# Antibody Fv designs against a DUF1488 family protein from Duganella

Target sequence: MEQEHGVRNVNKSAFGDFIDFDLRVVDSWRQCRISGTALVMLGSPAKVSGLKAFELYEARIGQIAASLSTTRAGGGRLAIISSDI

Starting Fv, numbered sequentially along each chain: VH: EVQLQESGPSLVKPSQTLSLTCSVTGDSISNRFWSWIRKFPGNKLEYMGYIYGADSTFYHPSLKSRISITRDTSKNQYYLQLNSVTTEDTATYYCARTVYGYWGQGTSVTVSS VL: DIVLTQSPATLSVTPGDSVSLSCRASQSVYNVLHWYQQKSHESPRLLIKYATTLVSGIPSRFSGSGSGTDFTLSINSVETEDFGMYFCQQLIFDPETFGGGTKLEIK

In silico complex, binder last:
Amino acid sequence: MEQEHGVRNVNKSAFGDFIDFDLRVVDSWRQCRISGTALVMLGSPAKVSGLKAFELYEARIGQIAASLSTTRAGGGRLAIISSDI
Amino acid sequence: EVQLQESGPSLVKPSQTLSLTCSVTGDSISNRFWSWIRKFPGNKLEYMGYIYGADSTFYHPSLKSRISITRDTSKNQYYLQLNSVTTEDTATYYCARTVYGYWGQGTSVTVSS
Amino acid sequence: DIVLTQSPATLSVTPGDSVSLSCRASQSVYNVLHWYQQKSHESPRLLIKYATTLVSGIPSRFSGSGSGTDFTLSINSVETEDFGMYFCQQLIFDPETFGGGTKLEIK
């Protein structure tokens, strides 16, 4: 059965170079963020960044976030950094 | 289900301004990239530009002096304004979210005296 | 601008034939290339995303291959509903650009 990776509320973070978003997890939404360096790595070698990179790779970001959410339980915002790529 | 629909005039006189509306349902237009694309007679497609947020825009360099893309989040609509049109602007105009392949049905615009 | 050159411009086939449509980019667009079908009086229909990924609901007779500058859309056993225009699109560089299209028509 295919797992849905719903993503919403995509915004530049007030802090650093992160992009914030929410991830659909079963019956709820998990707050997440992805670093600018992780976004550049996802697009490598294309060197896209920022909200454009998020737009292009949203499905892959959702998959990574979903995978990490199963091992990083907690109330805090799930951060995806370059080492997670 | 995200749906897009274009609306506006089908006939515009040369030198006038073409104004089109894209109405979006099924998702908020906030925090997403929304595009305008046109198809000329002869099946040539041209990417015109996008809007993201309130004031982040990109316009095709050949159109930059004449084009404006704006939005109204309270109506969940975004808009194309193309100034000083000529017969070469005769085309079918589409609003789209291209990363996901979501396109409106298109609206045919003829520029003619 | 990135130029996408599609060939052939027109491809005349009989239903049941298998065909390949070419899209070549003037510089690498990596895998960020979509394939569309457009029938008369309809909006474009996304068939293949990111060069090789079949879109949900699209028949499995469609497939995509390639990366960088050389891309192919293949249709195994063309059906009557497949006749129409096919476009490639690169989305990684602004402005996004489209190929000139291939018309698939009945022989």

All structures and binding outcomes described here were computed rather than measured.

## Step 1: heavy-chain p.Val99Pro, light-chain p.Asp94Asn/p.Glu96Asp

Heavy-chain Val99, in CDR-H3, packed against the target's helical Glu55 and Leu56, while light-chain Asp94 and Glu96, in CDR-L3, formed salt bridges with target Lys52. With all three swapped, the modelled interface deteriorated sharply, and the starting design remained the running best.

No reliable pose emerged, so the new contacts could not be read. Neutralizing one acid and shortening the other may have loosened the hold on Lys52, though proline could also have distorted CDR-H3.

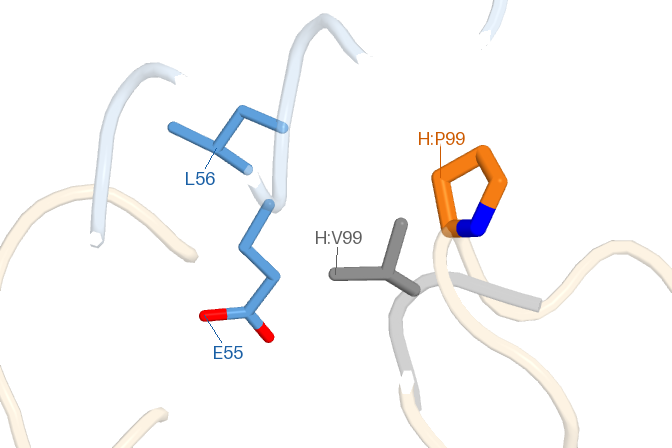
Heavy-chain p.Val99Pro beside target Glu55 and Leu56, with the old side chain in gray, the new one in orange and target residues in blue. Each close-up shows one of several predicted models, with close polar atoms joined by dashes; the description keeps to bonds found in a majority of the models.

## Step 2: light-chain p.Leu91Met/p.Ile92Val

In CDR-L3, Leu91 only grazed target Lys52 and Leu56, and Ile92 rested on target Ala46 and Val48. The calculation disfavored the pair, which was dropped.

Met91 packed on Leu56, but Val92 scarcely reached Val48 and no longer met Ala46. Lost nonpolar contact at position 92 plausibly outweighed the gain next door.

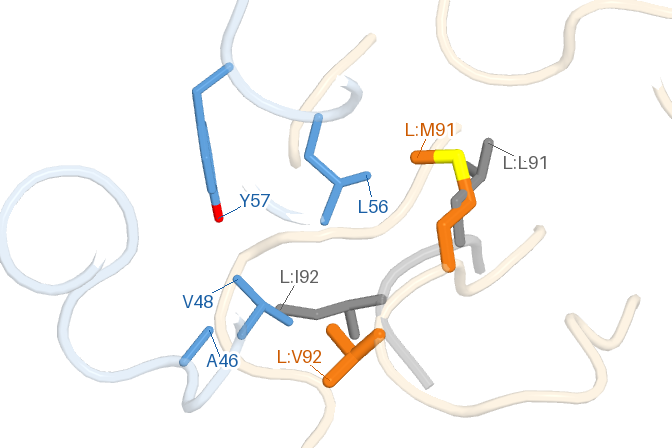
Light-chain p.Leu91Met/p.Ile92Val with target Ala46, Val48, Leu56 and Tyr57.

## Step 3: heavy-chain p.Tyr100Leu, light-chain p.Tyr50Met

Heavy-chain Tyr100 brushed target Glu55 and Glu58, and light-chain Tyr50, in CDR-L2, hydrogen-bonded to the backbone of target Leu56. This variant was predicted to bind better and became the running best.

Leu100 made no lasting contact, while Met50 packed on target Tyr57. Heavy-chain Phe33 gained a backbone hydrogen bond to target Glu55, and heavy-chain Arg97 lost its salt bridge with target Glu58. Replacing bulky rings may have let the helix settle more comfortably, but neither swap could be credited alone.

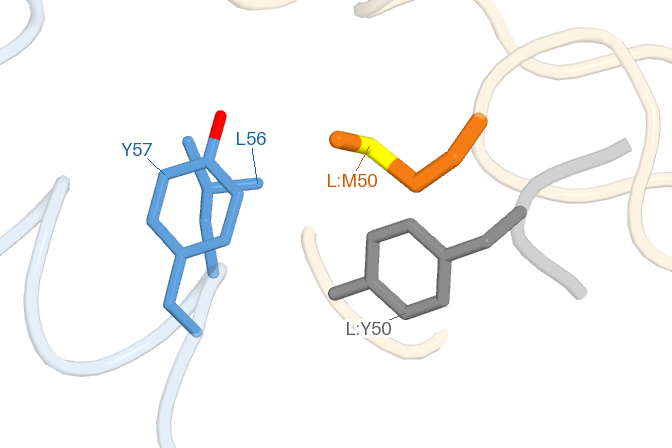
Light-chain p.Tyr50Met near target Leu56 and Tyr57.

## Step 4: heavy-chain p.Val99Pro, light-chain p.Met50Tyr

Heavy-chain Val99 lay against target Glu55 and Leu56, and light-chain Met50 against target Tyr57. Introducing proline while restoring tyrosine was predicted to be deleterious, so the running best stood.

Tyr50 regained its bond to the Leu56 backbone and packed on Tyr57, but Pro99 had no stable partner. The pose shifted, and despite new contacts elsewhere, heavy-chain Phe33 left target Leu51 and Lys52. That poorer seating on the helix was a likely cost.

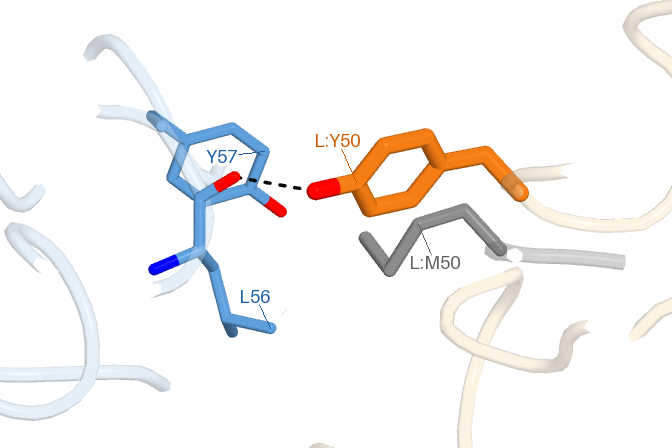
Light-chain p.Met50Tyr near target Leu56 and Tyr57.

## Step 5: heavy-chain p.Asn31Ser/p.Tyr52Phe

Asn31, in CDR-H1, and Tyr52, in CDR-H2, both hydrogen-bonded to the backbone of target Val10. Asn31 also packed on that residue, and Tyr52 on target Leu51. The swaps were predicted to be about neutral and were not kept.

Ser31 preserved the hydrogen bond and packed on target Asn9 and Val10. Phe52 retained only the Leu51 contact, suggesting that the tyrosine hydroxyl was dispensable, at least alongside serine.

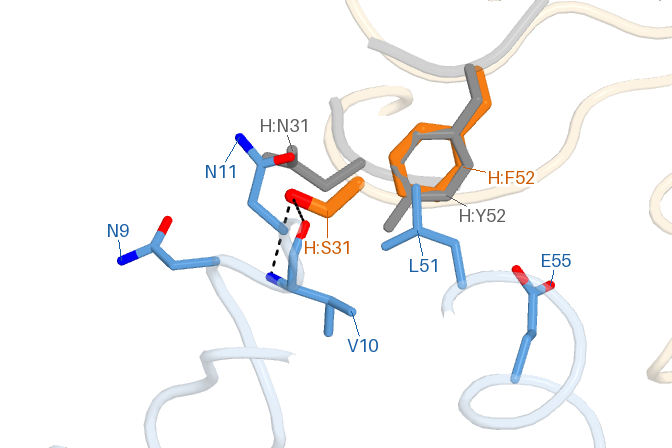
Heavy-chain p.Asn31Ser/p.Tyr52Phe with target Asn9, Val10, Asn11, Leu51 and Glu55.

## Step 6: heavy-chain p.Gly26Met/p.Asp27Tyr, light-chain p.Phe93Gln

Heavy-chain Gly26 and Asp27, in CDR-H1, and light-chain Phe93, in CDR-L3, all lacked consistent contact with the target. The modelled interface improved, and all three swaps entered the running best.

Only Tyr27 reached the target, packing on Glu4. Elsewhere, heavy-chain Val99 gained contact with target Lys52, while light-chain Leu91 lost its backbone hydrogen bond to it. Exchanging an acid for a ring beside the target's acidic N-terminus may have eased repulsion and added packing, although that swap was not isolated.

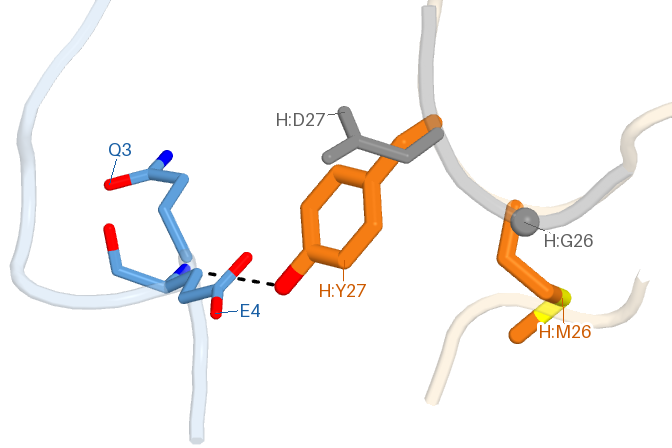
Heavy-chain p.Gly26Met/p.Asp27Tyr beside target Gln3 and Glu4.

## Step 7: light-chain p.Ile92Tyr

In the running best, Ile92 packed on Val48, in the target loop preceding the helix. The calculation favored tyrosine here, and it was carried forward.

Tyr92 covered both Lys47 and Val48, probably because its broad ring could also lie along the lysine's hydrocarbon stem. Across the interface, heavy-chain Ser28 gained hydrogen bonds with target Glu2 and Gln3, and heavy-chain Arg32 with the target Glu4 backbone. Some packing on target Val10 and Ala46 was lost.

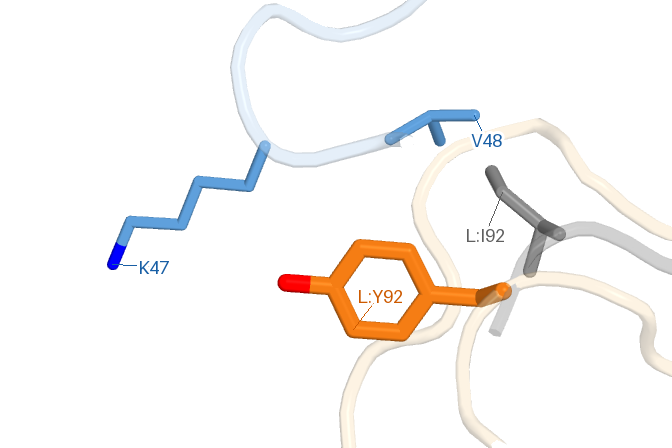
Light-chain p.Ile92Tyr against target Lys47 and Val48.

## Step 8: heavy-chain p.Arg32Asn/p.Phe33Val

Arg32, in CDR-H1, hydrogen-bonded to the backbones of target Glu4 and Val7, packed on Glu55 and formed a salt bridge with Glu58. Phe33 covered target Leu51, Lys52 and Glu55, and its backbone bonded to Glu55. Predicted binding was far worse after these swaps, and both were discarded.

Asn32 kept only the Glu55 packing, and Val33 hardly met the helix. The pose moved, and heavy-chain Tyr27 and Ser28 lost contacts with the target's N-terminus. The shorter residues apparently lacked the charge and reach to hold helix and N-terminus together.

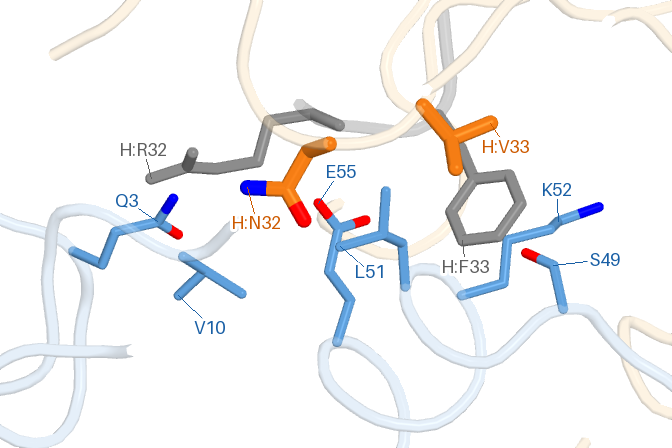
Heavy-chain p.Arg32Asn/p.Phe33Val, with the old binder laid onto the new pose, near target Gln3, Val10, Leu51, Lys52 and Glu55.

## Step 9: heavy-chain p.Phe33Trp

Phe33 sat on target Leu51, Lys52 and Glu55, with its backbone bonded to Glu55. Enlarging the ring was predicted to be strongly deleterious, and phenylalanine stayed.

Trp33 kept the backbone bond and the Leu51 and Lys52 contacts but stopped packing on Glu55. Heavy-chain Ser28, Asn31 and Arg32 lost contacts with target Gln3, Val10 and Glu55, respectively. The indole probably fitted poorly and disturbed the rest of CDR-H1.

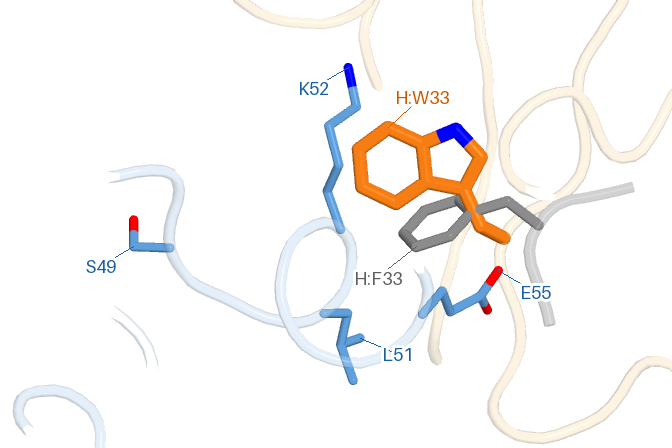
Heavy-chain p.Phe33Trp with target Ser49, Leu51, Lys52 and Glu55.

## Step 10: light-chain p.Val55Leu/p.Tyr92Val

Val55, in CDR-L2, had no regular target partner, whereas Tyr92 spanned target Lys47 and Val48. The modelled interface deteriorated, leaving the running best unchanged.

Leu55 still made no steady contact, and Val92 reached only Val48. Light-chain Tyr30 and Val32 picked up some packing, but the heavy-chain hydrogen bonds gained in step 7 disappeared. Losing the ring was the likelier cause, given its modelled benefit on its own.

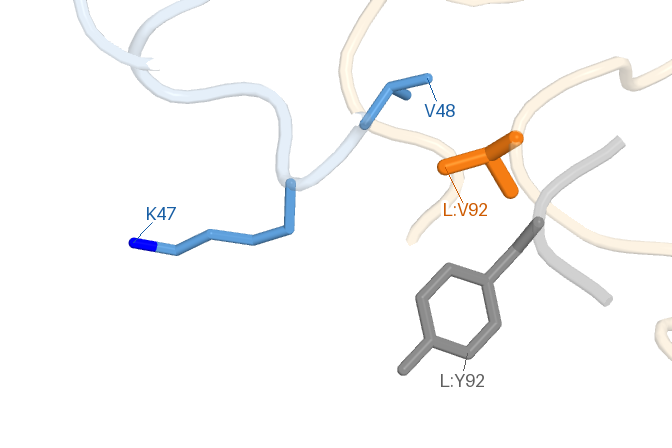
Light-chain p.Tyr92Val beside target Lys47 and Val48.

## Step 11: heavy-chain p.Asn31Ser/p.Val99Pro/p.Leu100Glu

Asn31 hydrogen-bonded to target Asn11 and the Val10 backbone. Val99 packed on target Glu55 and Leu56, which Leu100 only skimmed. The calculation heavily disfavored this combination, and it was set aside.

Ser31 made only glancing contact, and heavy-chain Ser28 and Arg32 lost hydrogen bonds to the target's N-terminus. Pro99 retained its packing this time, but Glu100 lay close to target Glu4 and Glu58. Repulsion between these acids probably contributed.

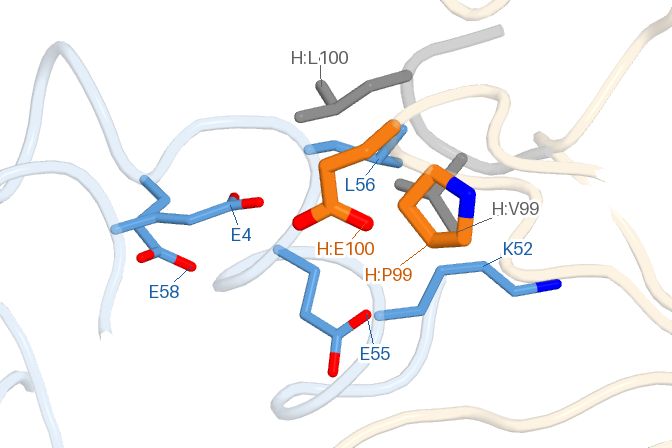
Heavy-chain p.Val99Pro/p.Leu100Glu among target Glu4, Lys52, Glu55, Leu56 and Glu58.

## Step 12: heavy-chain p.Ser28Gly

Ser28 made a backbone-to-backbone hydrogen bond with target Glu2 and also bonded to Gln3. Removing its side chain left predicted binding essentially unchanged, and the running best kept serine.

Gly28 preserved the Glu2 bond, which needed no side chain. Heavy-chain Ser30 took over the bond to Gln3, likely compensating for the loss.

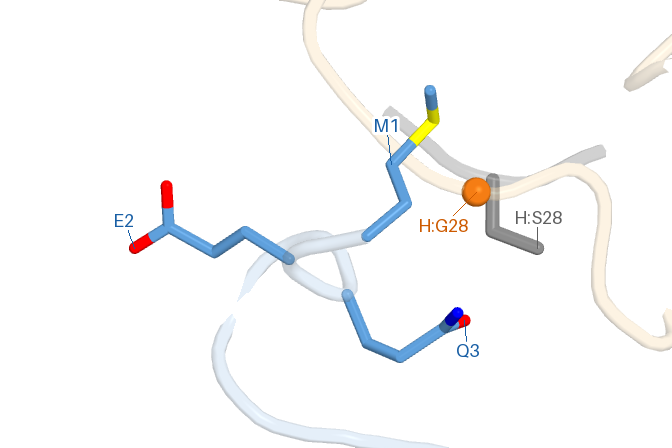
Heavy-chain p.Ser28Gly near target Met1, Glu2 and Gln3.

## Step 13: heavy-chain p.Asn31Leu, light-chain p.Asn31Tyr

Heavy-chain Asn31 hydrogen-bonded to target Asn11 and the Val10 backbone. Light-chain Asn31, in CDR-L1, bonded to the target Gly43 backbone and packed on Pro45. The variant was predicted to bind much worse and went no further.

In a shifted pose, heavy-chain Leu31 packed on target Glu2, while light-chain Tyr31 bonded to the target Leu42 backbone and packed on Tyr57. Heavy-chain Tyr27 and Ser28 lost contacts with the N-terminus. Leucine's side chain could not hydrogen-bond and tyrosine needed more room, so either might have displaced the Fv.

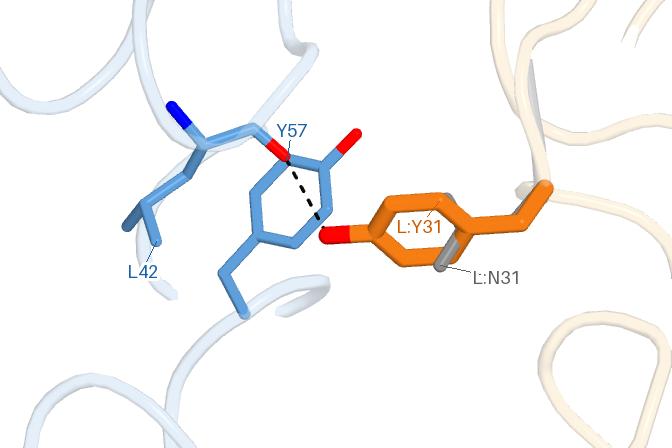
Light-chain p.Asn31Tyr, with the old binder laid onto the new pose, beside target Leu42 and Tyr57.

## Step 14: light-chain p.Val32Ser/p.Leu91Phe

Val32, in CDR-L1, packed on target Pro45, and the Leu91 backbone again hydrogen-bonded to target Lys52. These swaps made the modelled interface deteriorate markedly, and neither was retained.

Ser32 left Pro45 and only brushed target Val48. Phe91 packed on Val48 and Leu56 but lacked the Lys52 bond, and heavy-chain Tyr27 came off target Glu2, Gln3 and Glu4. Serine likely suited the nonpolar proline poorly, and the added ring may have altered how the Fv sat.

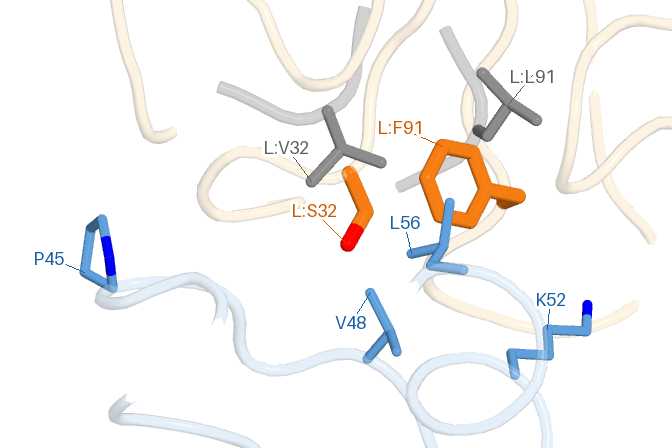
Light-chain p.Val32Ser/p.Leu91Phe with target Pro45, Val48, Lys52 and Leu56.

## Step 15: heavy-chain p.Phe33His, light-chain p.Glu96Trp

Heavy-chain Phe33 packed on target Leu51, Lys52 and Glu55, while light-chain Glu96 formed a salt bridge with Lys52. The pair was predicted to be highly deleterious, and the running best held.

His33 kept the old contacts and added a hydrogen bond to Glu55, whereas Trp96 merely packed on Lys52. The heavy chain gained some contacts, but light-chain Asn31 and Val32 lost theirs with target Gly43 and Pro45. The missing salt bridge was a plausible cause, though burying a more polar ring at position 33 may also have mattered.

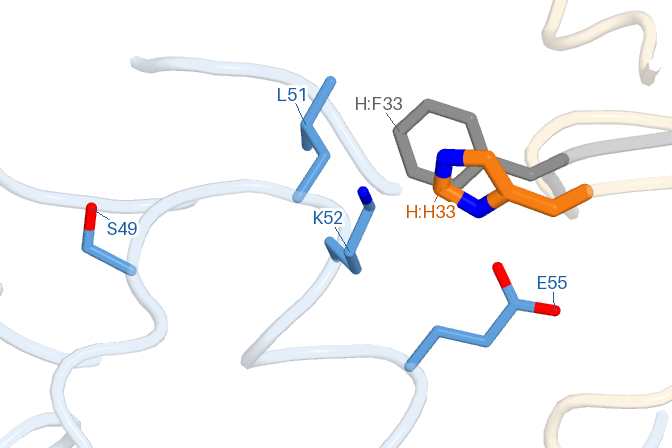
Heavy-chain p.Phe33His with target Ser49, Leu51, Lys52 and Glu55.

## The final design

The best design overall came from step 7 and carried heavy-chain p.Gly26Met/p.Asp27Tyr/p.Tyr100Leu and light-chain p.Tyr50Met/p.Ile92Tyr/p.Phe93Gln. It was predicted to bind far better than the starting Fv, with a confidently modelled interface.

Final sequence: VH: EVQLQESGPSLVKPSQTLSLTCSVTMYSISNRFWSWIRKFPGNKLEYMGYIYGADSTFYHPSLKSRISITRDTSKNQYYLQLNSVTTEDTATYYCARTVLGYWGQGTSVTVSS VL: DIVLTQSPATLSVTPGDSVSLSCRASQSVYNVLHWYQQKSHESPRLLIKMATTLVSGIPSRFSGSGSGTDFTLSINSVETEDFGMYFCQQLYQDPETFGGGTKLEIK

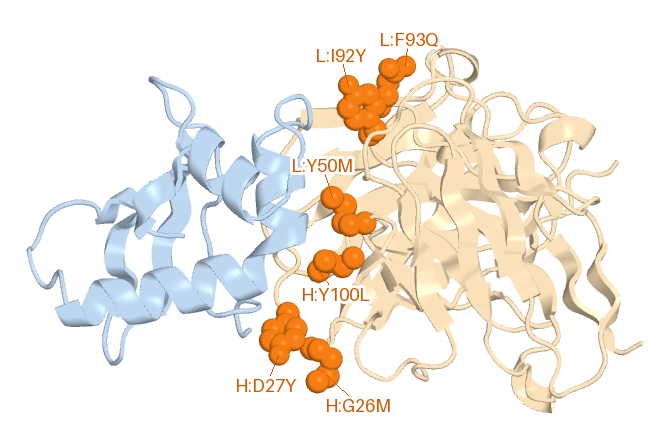
The whole final complex, with the target in pale blue, the binder in pale orange and side chains differing from the start as orange spheres.

## What the predictions favored

On the target helix, the predictions favored heavy-chain Phe33 over Leu51, Lys52 and Glu55, with heavy-chain Val99 and light-chain Met50 against Leu56. Charges were complementary: light-chain Asp94 and Glu96 met target Lys52, and heavy-chain Arg32 and Arg97 served the acidic cluster of Glu4, Glu55 and Glu58.

On the flanking loops, they favored an aromatic ring at light-chain 92 over target Lys47 and Val48, the clearest single modelled gain. The best design also placed heavy-chain Tyr27 on the target's N-terminus, light-chain Val32 on target Pro45, and a small hydrogen-bonding residue at position 31 of each chain. Heavy-chain 28 tolerated glycine, and heavy-chain 52 tolerated phenylalanine when paired with Ser31.

The clearest swap to avoid was tryptophan at heavy-chain 33. Other warnings came only from combined swaps: shortening heavy-chain 32 and 33, proline at heavy-chain 99, an acid at heavy-chain 100, valine at light-chain 92, bulk at either position 31 or at light-chain 91, and removing the acids that faced target Lys52.